# Reading a nanobody interface, mutation by mutation

The target is a FadR family transcriptional regulator from Marinilactibacillus psychrotolerans, possibly a single domain of it: MENKTLVEITTQKILSYIQEHKLQIGDRLPNEFTLAEQLKVSRNTIREATKMLKSRNIIEVKQGSRIFINAKKD

The starting binder is a nanobody (VHH): QVQLVESGGGLVQAGGSLRLSCTASGRTSDIVKVAWFRQAPGKERDRVSAIILIGGSTWYHDSVKGRFTISRDNAKNTVYLQMNSLKPEDTAVYYCAASENLSARKPEEYDYWGQGTQVTVSS

Computed backbone of the complex, before any changes:
């Protein structure tokens, strides 16, 4: 087992959430507060995980902390 | 840290079919896009098809639309390329590639590559 940061683990939990709930491109994720509660991590940890997911072009965050799976087509 | 292995290539007559498989192993949880590329002798590596593993959205190059189908078996960590109505111009080495970035399109934007499998379509 490799040593992973809490942020990296949280990023993978969010990806697993997307897969388990069968979310698709363009779908909305729970907000950061709800994700923090559901994944049992601090809101700061969620915020850092969402920054990583944004840098990988997997999500976008719109005004009002609304989180969407990136809908950009090939 | 991620290994991709292609299989299913071979020699087939024009009009025939082949199914390519790409099986991933290792740290596959961060992969979000898989694509098939092909390279004929003297040509650049061109993207043939792609699948976004979030939701399963697919893309096809115009030269293969209606003939090729990309699909995924989640339980087997495997992506398939079903190739029907093959033509001699489909002859190439086919590569599976994977990315942790959802916007990957060009070959240099893919993080992991297989060794390639030869597809030869004879007339």
């Amino acid at each position: 087992m490799e040593n992973k940061t809490l942020v990296e683990i949280t990023t993978q939990k969010i990806l697993s959430y997307i897969q388990e709930h069968k979310l698709q491109i363009g779908d909305r994720l729970p907000n950061e507060f709800t994700l923090a509660e559901q994944l049992k991590v601090s809101r700061n940890t969620i915020r850092e995980a969402t920054k990583m997911l944004k840098s990988r072009n997997i999500i976008e965050v719109k005004q009002g902390s609304r989180i969407f799976i990136n809908a950009k087509k090939d | 840290q991620v290994q991709l292995v292609e299989s299913g290539g071979g020699l087939v007559q024009a009009g025939g079919s082949l199914r390519l498989s790409c099986t991933a192993s290792g740290r596959t949880s961060d992969i979000v896009k898989v694509a098939w590329f092909r390279q004929a002798p003297g040509k650049e590596r061109d993207r043939v098809s792609a699948i976004i593993l979030i939701g399963g959205s697919t893309w096809y190059h115009d030269s293969v639309k209606g003939r090729f189908t990309i699909s995924r078996d989640n339980a087997k960590n495997t992506v398939y390329l079903q190739m029907n109505s093959l033509k001699p111009e489909d002859t190439a080495v086919y590569y599976c590639a994977a990315s942790e970035n959802l916007s990957a399109r060009k070959p240099e934007e893919y993080d992991y590559w297989g060794q390639g499998t030869q597809v030869t379509v004879s007339s």

The site combines the target's helical Gln12 and Arg56, its strand residue Ile69, and loop residues including Ile25, Asn57, Ile58, Lys73 and Asp74. The nanobody meets it mainly through its three binding loops, CDR1, CDR2 and CDR3. Numbering runs sequentially along each chain, without an antibody scheme.

Every structure and outcome here comes from computation, and none from measurement. Each variant is made from, and compared with, the current lead, which is at first the starting design.

## 1. Leu102Gly

The binder's Leu102, in CDR3, rests against the target's Asn57 and Ile58 and forms a backbone-to-backbone hydrogen bond with its Arg56. Does Leu102Gly raise predicted binding?

It doesn't; it lowers it sharply, and no reliable complex emerges. Glycine removes the side chain and loosens the backbone, probably costing a hydrophobic anchor.

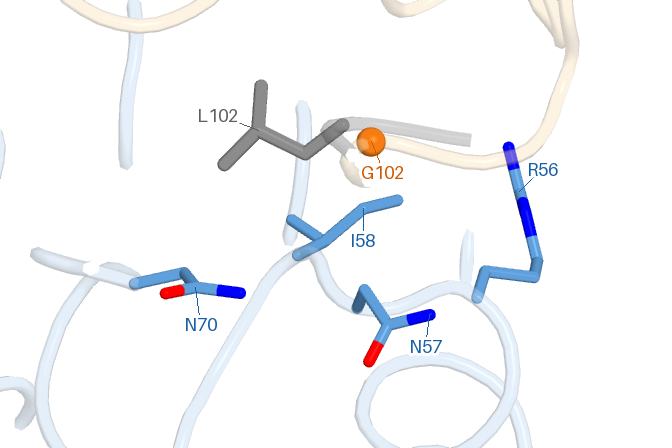
Leu102Gly beside the target's Arg56, Asn57 and Ile58, with the old side chain gray, the new residue orange and target residues blue. Only one of the repeated predictions is pictured each time, with dashes for its possible hydrogen bonds; the text counts only contacts that most of the models share.

## 2. Ser57Leu

The binder's Ser57, in CDR2, only grazes the target's Ile25. Is the Ser57Leu variant expected to bind worse?

Yes, far worse, with no dependable binding pose. Leucine might seem a natural partner for isoleucine, but this spot may suit a smaller or more polar group.

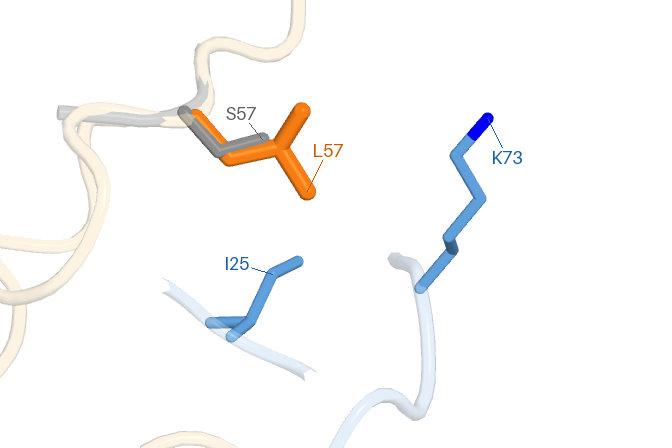
Ser57Leu overlaid on the earlier design's pose, near the target's Ile25 and Lys73.

## 3. Val32Ala/Lys33Arg

In CDR1, Val32 leans on the target's Ile58, and Lys33 forms a salt bridge with its Asp74. Is Val32Ala/Lys33Arg predicted to be a stronger binder than the current lead?

No, much weaker, and its placement is uncertain. Alanine offers less hydrophobic surface, while arginine keeps the charge but changes its shape and reach. Either could be responsible.

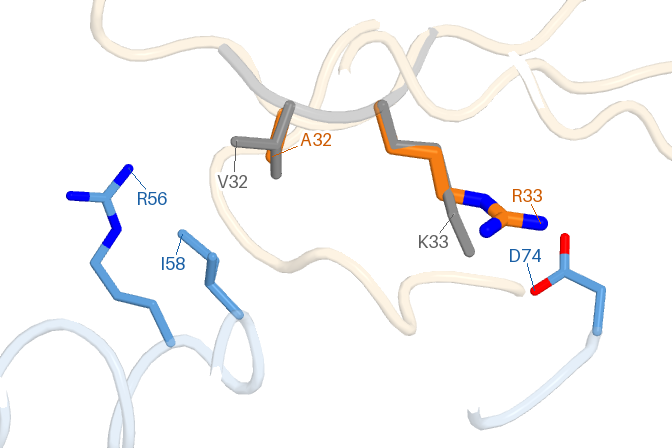
Val32Ala/Lys33Arg overlaid on the earlier design's pose, with the target's Arg56, Ile58 and Asp74.

## 4. Asn101Tyr

Asn101 in CDR3 lies against the target's Arg56 and Asn57, hydrogen bonding to the latter. Is Asn101Tyr worth pursuing for predicted binding?

No, it fares far worse and finds no convincing pose. A large ring probably cannot reproduce the short polar link made by the amide.

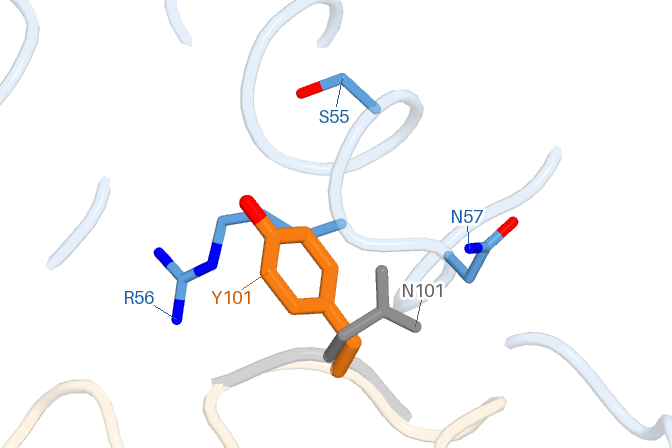
Asn101Tyr overlaid on the earlier design's pose, beside the target's Arg56 and Asn57.

## 5. Ile54Gln

Ile54 in CDR2 sits against the target's Gln24 and Ile69. Does Ile54Gln make the modelled binder stickier?

No, much less sticky, and the complex cannot be placed with confidence. The likely cost is putting a polar amide where a hydrocarbon side chain covers nonpolar surface.

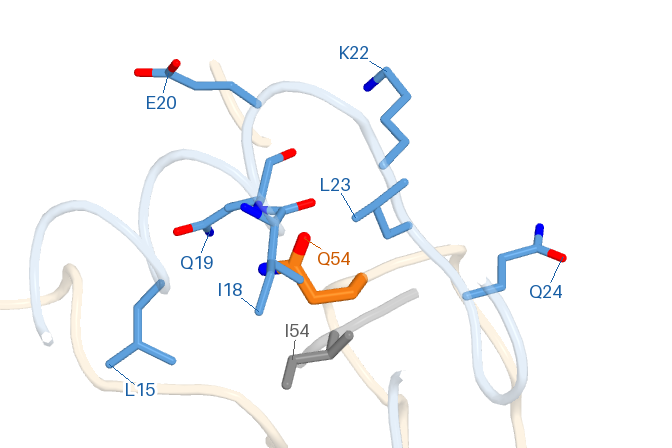
Ile54Gln with the target's Ile18, Gln19, Leu23 and Gln24.

## 6. Ser103Phe

Ser103 in CDR3 touches the target's Asn57. Is the Ser103Phe variant predicted to be a stronger binder?

No, it is a far weaker one, without a trustworthy pose. Phenylalanine may be too bulky and nonpolar for a place beside this polar loop residue.

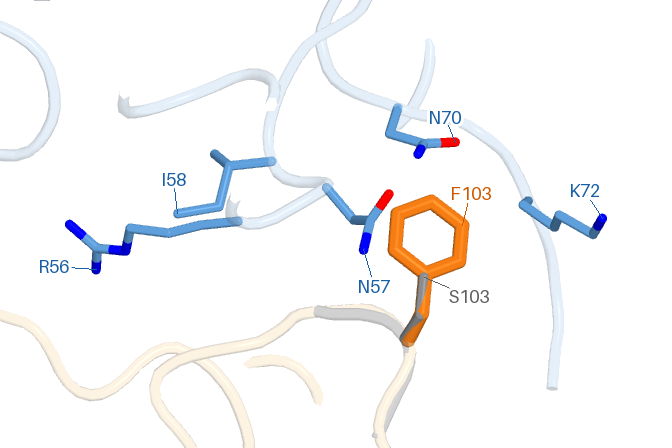
Ser103Phe overlaid on the earlier design's pose, near the target's Asn57, Asn70 and Lys72.

## 7. Val32Leu

The binder's Val32 makes its hydrophobic contact with the target's Ile58. Does Val32Leu raise computed binding?

It doesn't; binding falls steeply and the pose becomes unreliable. Leucine is also hydrophobic, but it is longer and branches farther from the backbone. The fit seems to depend on valine's compact shape.

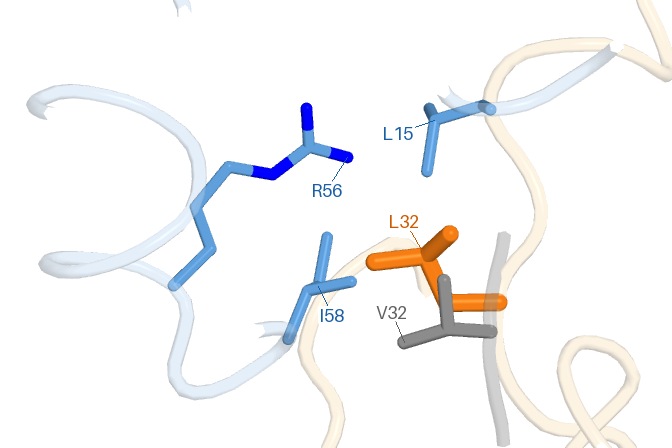
Val32Leu among the target's Leu15, Arg56 and Ile58.

## 8. Ile54Ser

Ile54Ser puts a small hydroxyl side chain in place of the isoleucine that meets the target's Gln24 and Ile69. Is this variant expected to bind worse?

Yes, much worse, with no credible docked arrangement. Two polar replacements of different sizes have now lost, suggesting that position 54 needs hydrophobic bulk.

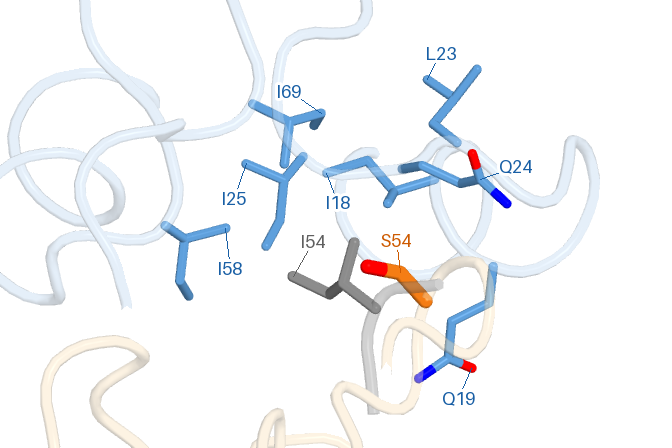
Ile54Ser near the target's Ile18, Gln24, Ile25 and Ile69.

## 9. Leu102Phe

Leu102Phe swaps in an aromatic ring for the leucine lying on the target's Asn57 and Ile58. Is it predicted to be a stronger binder than the current lead?

No, far weaker, and no firm pose is found. Hydrophobicity alone appears insufficient, since a broad, flat ring may not fit where leucine does.

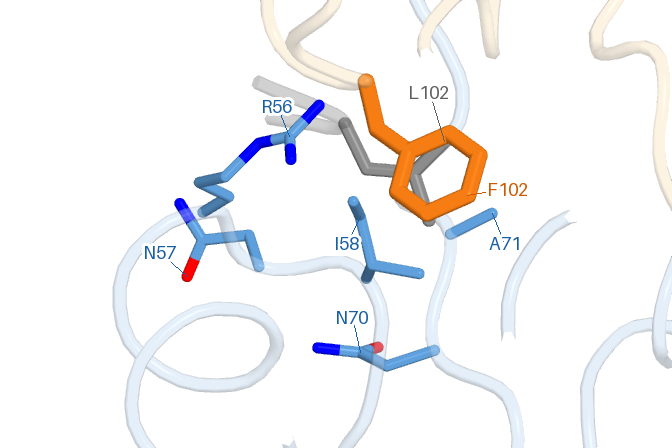
Leu102Phe with the target's Arg56, Asn57, Ile58 and Asn70.

## 10. Glu100Lys

Glu100 in CDR3 hydrogen bonds through its backbone to the target's Arg56. Is the charge reversal Glu100Lys worth pursuing for predicted binding?

Yes, it is predicted to bind better, and it becomes the current lead. Lys100 keeps the same backbone bond and adds no contact, so the contacts do not explain the gain. Simple charge pairing with Arg56 would have favored glutamate.

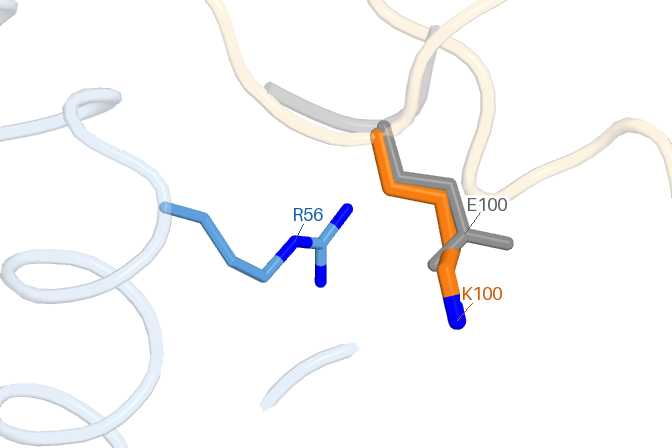
Glu100Lys beside the target's Arg56.

## 11. Leu102Ile

In the lead carrying Lys100, Leu102 still adjoins the target's Ile58 and bonds to the backbone of its Arg56. Does Leu102Ile make the modelled binder stickier?

No, far less sticky, and the model settles on no reliable pose. The two side chains are isomers, so the position of the branch probably matters, either for packing or for the loop's conformation.

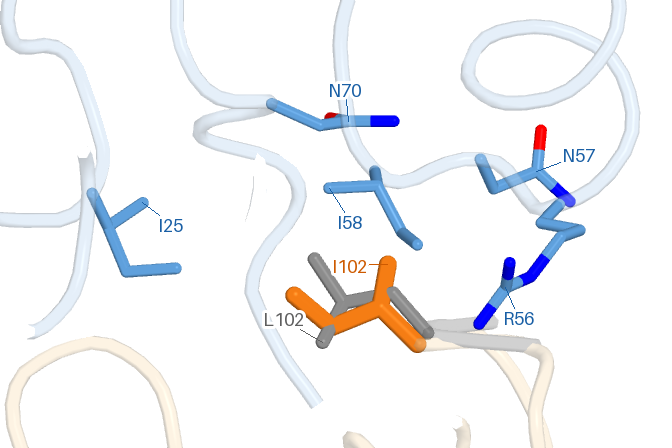
Leu102Ile with the target's Ile25, Arg56, Asn57 and Ile58.

## 12. Ile52Tyr/Ser57Asp

In CDR2, Ile52 rests on the target's Ile25, which the binder's Ser57 just brushes. Is Ile52Tyr/Ser57Asp predicted to be a stronger binder?

Yes, stronger, and both mutations pass into the current lead. Tyr52 keeps the Ile25 contact and reaches the target's Asp74, lying against it and hydrogen bonding to its side chain and backbone. Asp57 forms a salt bridge with the target's Lys73. Meanwhile, the binder's Asn101 loses its packing on Arg56, and its Arg105 loses a bond to the Asp74 backbone.

The pair seems to complement the target's charged tail, though this comparison cannot divide the credit.

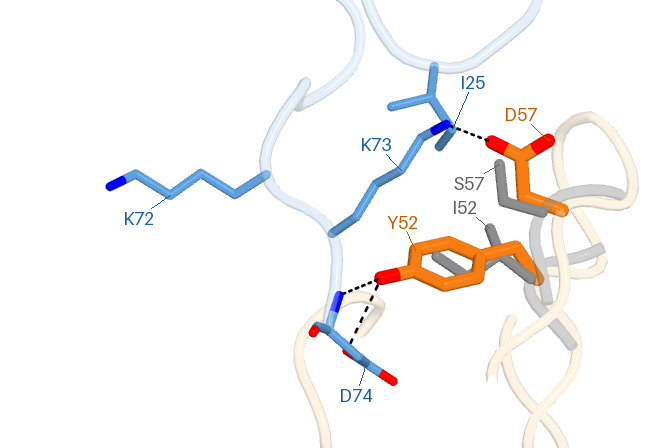
Ile52Tyr/Ser57Asp with the target's Ile25, Lys73 and Asp74.

## 13. Lys100Val/Leu102Tyr

Lys100 and Leu102 both hydrogen bond through their backbones to the target's Arg56, and Leu102 also covers its Ile58. Does Lys100Val/Leu102Tyr raise predicted binding?

It doesn't; it lowers it greatly. Both backbone bonds survive and Val100 adds packing on Arg56, but Tyr102 leaves Ile58 for the target's Ile25 and Asn57. The binder's Tyr52 and Asp57 gain packing on Lys73, while Tyr52 loses Ile25 and its bond to the Asp74 backbone, and Ile54 loses the target's Ile69.

The ring at 102 may be disturbing the hydrophobic contacts, but losing Lys100 could also contribute.

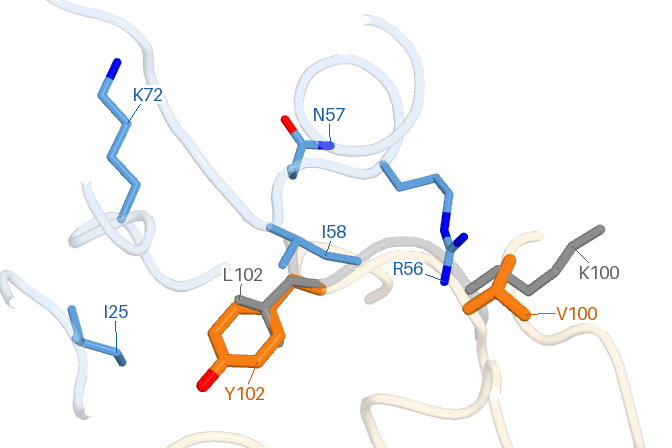
Lys100Val/Leu102Tyr among the target's Ile25, Arg56, Asn57 and Ile58.

## 14. Leu102Phe/Ser103Phe

Leu102 meets the target's Arg56 and Ile58, and Ser103 meets its Asn57. Is Leu102Phe/Ser103Phe expected to bind worse than the current lead?

Yes, far worse, with no well-defined complex. Each mutation also lost alone in the starting design, and two adjacent rings probably crowd this stretch of CDR3.

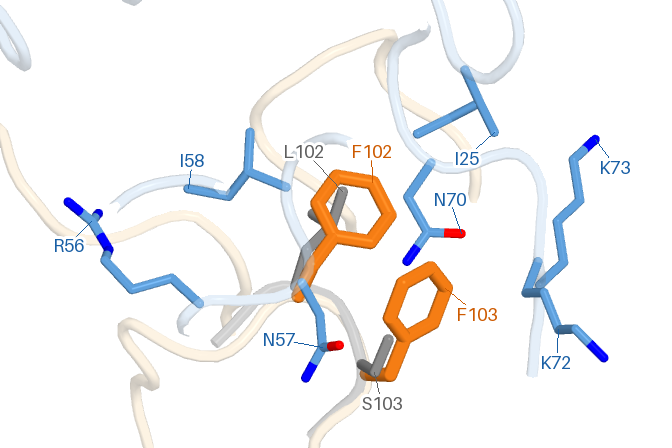
Leu102Phe/Ser103Phe overlaid on the earlier design's pose, near the target's Arg56, Asn57, Ile58 and Asn70.

## 15. Ser29Ile

Ser29 in CDR1 hydrogen bonds to Gln12 on a target helix. Is Ser29Ile predicted to be a stronger binder than the current lead?

Yes, stronger, and it takes over as the lead. Ile29 gives up the hydrogen bond and lies against the target's Gln12 and Leu15. The binder's Ile54 gains contact with the target's Ile18, while its Arg27 loses both packing and a salt bridge with the target's Glu2.

Covering nonpolar helix surface appears to be worth more than these polar links, for which water can compete.

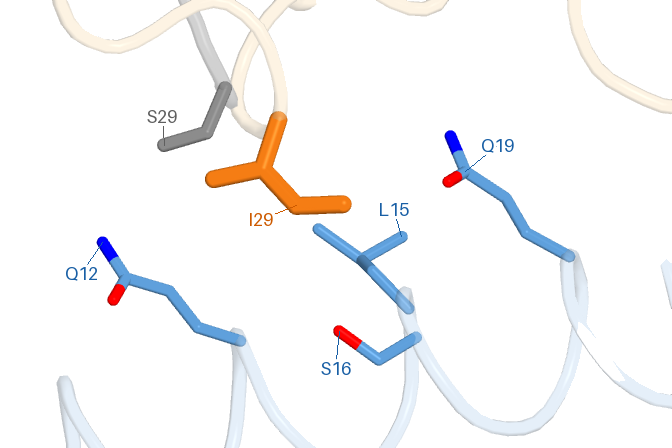
Ser29Ile beside the target's Gln12, Leu15, Ser16 and Gln19.

## 16. Leu102Ser

In the lead carrying Ile29, Leu102 retains its contact with the target's Ile58 and its backbone bond to Arg56. Is Leu102Ser worth pursuing for predicted binding?

No, it comes out much worse. Ser102 keeps the Arg56 bond, touches the target's Asn57 and hydrogen bonds to that residue's backbone, and the binder's Asn101 regains packing on Arg56. However, position 102 loses Ile58, Ile54 loses the target's Ile69, and Asp57 loses its salt bridge to the target's Lys73.

An extra hydrogen bond seems a poor exchange for the hydrophobic anchor.

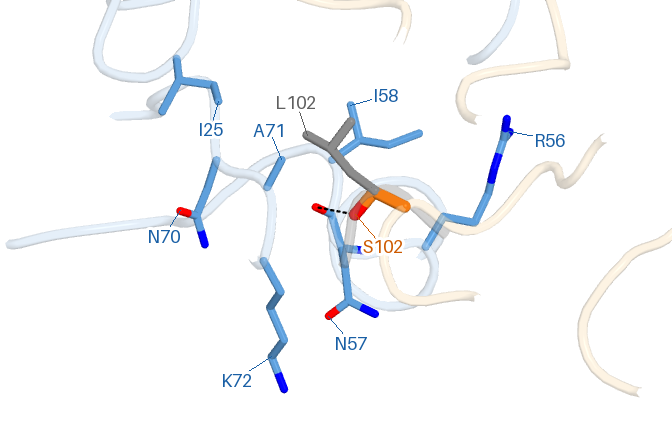
Leu102Ser with the target's Arg56, Asn57, Ile58 and Asn70.

## 17. Ser103Ala/Ala104Leu

In CDR3, Ser103 touches the target's Asn57, while Ala104 scarcely reaches its Asp74. Does Ser103Ala/Ala104Leu make the modelled binder stickier?

No, much less sticky. Ala103 still meets Asn57, but Leu104 finds no lasting partner. The binder's Asn101 picks up packing on the target's Arg56, while Tyr52 and Ile54 lose the target's Ile25 and Ile69, respectively.

Unpartnered bulk or the missing hydroxyl may shift the binder, and the two effects cannot be separated here.

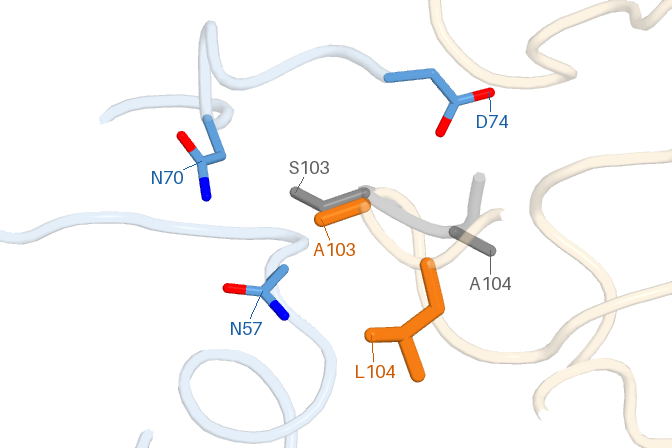
Ser103Ala/Ala104Leu near the target's Asn57, Asn70 and Asp74.

## 18. Tyr52Asn

Tyr52 lies against the target's Ile25, Lys73 and Asp74, and hydrogen bonds to Asp74. Is Tyr52Asn predicted to be a stronger binder?

No, it is a weaker one. Asn52 holds no consistent target contact, and the binder's Asp57 loses its salt bridge to Lys73. CDR3 recovers some contacts, with Asn101 on the target's Arg56, Leu102 on its Asn57 and Arg105 bonding to its Asp74 backbone, but these do not compensate.

Asparagine is probably too short to span this gap, which suggests that tyrosine's ring and reach matter to the lead.

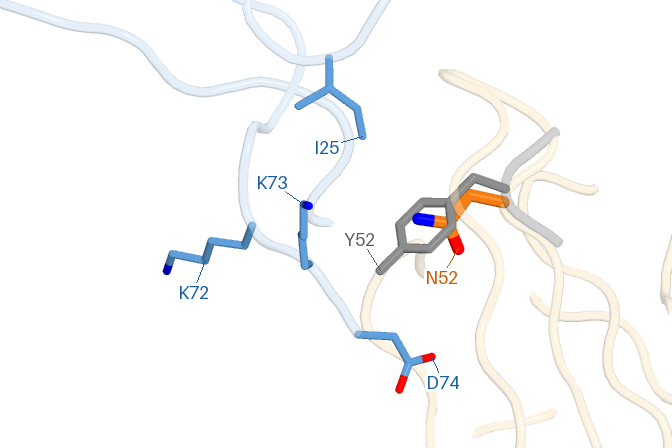
Tyr52Asn with the target's Ile25, Lys73 and Asp74.

## 19. Leu102Gly

Leu102Gly is now made in the current lead, where the leucine covers the target's Ile58 and bonds to the Arg56 backbone. Does it raise predicted binding in this setting?

It doesn't; it lowers it, though less drastically than in the starting design. Gly102 keeps the backbone bond but loses Ile58. Tyr52 also loses its hydrogen bonds to the target's Asp74, and Ile54 loses the target's Ile69.

The accumulated mutations may help preserve a pose, yet the leucine still seems to steady the wider interface.

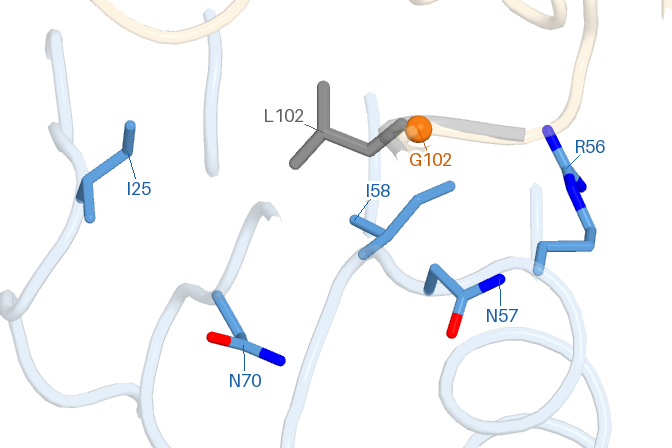
Leu102Gly with the target's Ile25, Arg56, Asn57 and Ile58.

## The resulting design

The best design overall is the lead from variant 15, carrying Ser29Ile/Ile52Tyr/Ser57Asp/Glu100Lys. It is predicted to bind far better than the starting nanobody, and its interface is modelled with confidence.

Its sequence is: QVQLVESGGGLVQAGGSLRLSCTASGRTIDIVKVAWFRQAPGKERDRVSAIYLIGGDTWYHDSVKGRFTISRDNAKNTVYLQMNSLKPEDTAVYYCAASKNLSARKPEEYDYWGQGTQVTVSS

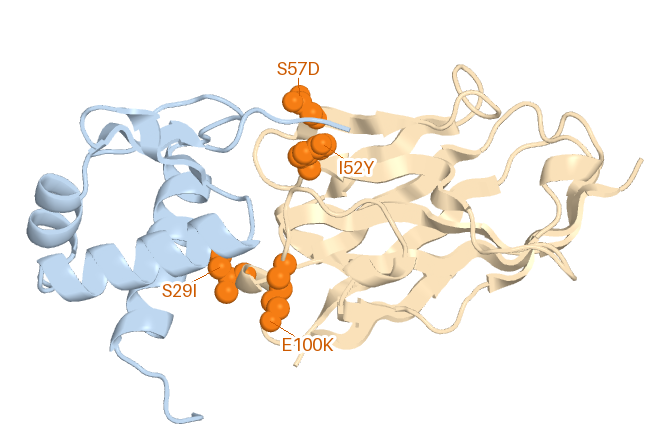
The whole final complex, with the target pale blue, the binder pale orange and the side chains that differ from the start as orange spheres.

## What this target wants from a binder

The predictions favor well-fitted aliphatic side chains on the target's hydrophobic surface. The binder's Leu102 and Val32 cover Ile58, its Ile54 covers Ile18 and Ile69, and its Ile29 meets Gln12 and Leu15. Shape appears to matter as much as hydrophobicity, since even isoleucine at 102 or leucine at 32 fares badly.

Around the target's Arg56 and Asn57, they favor backbone hydrogen bonds from binder positions 30, 100 and 102, with small polar residues at 101 and 103. Lysine is preferred to glutamate at 100, for reasons the contacts leave open.

At the target's tail, they favor complementary charge and sufficient reach. The binder's Asp57 pairs with Lys73, while its Lys33, framework Arg47 and Arg105 pair with Asp74. Its Trp59 rests against Asp74, and its Tyr52 spans from Ile25 to that same residue.

The predictions argue against replacing Leu102, placing aromatic rings at 101 through 103, making 54 polar, putting leucine at 57, or shortening Tyr52 to asparagine.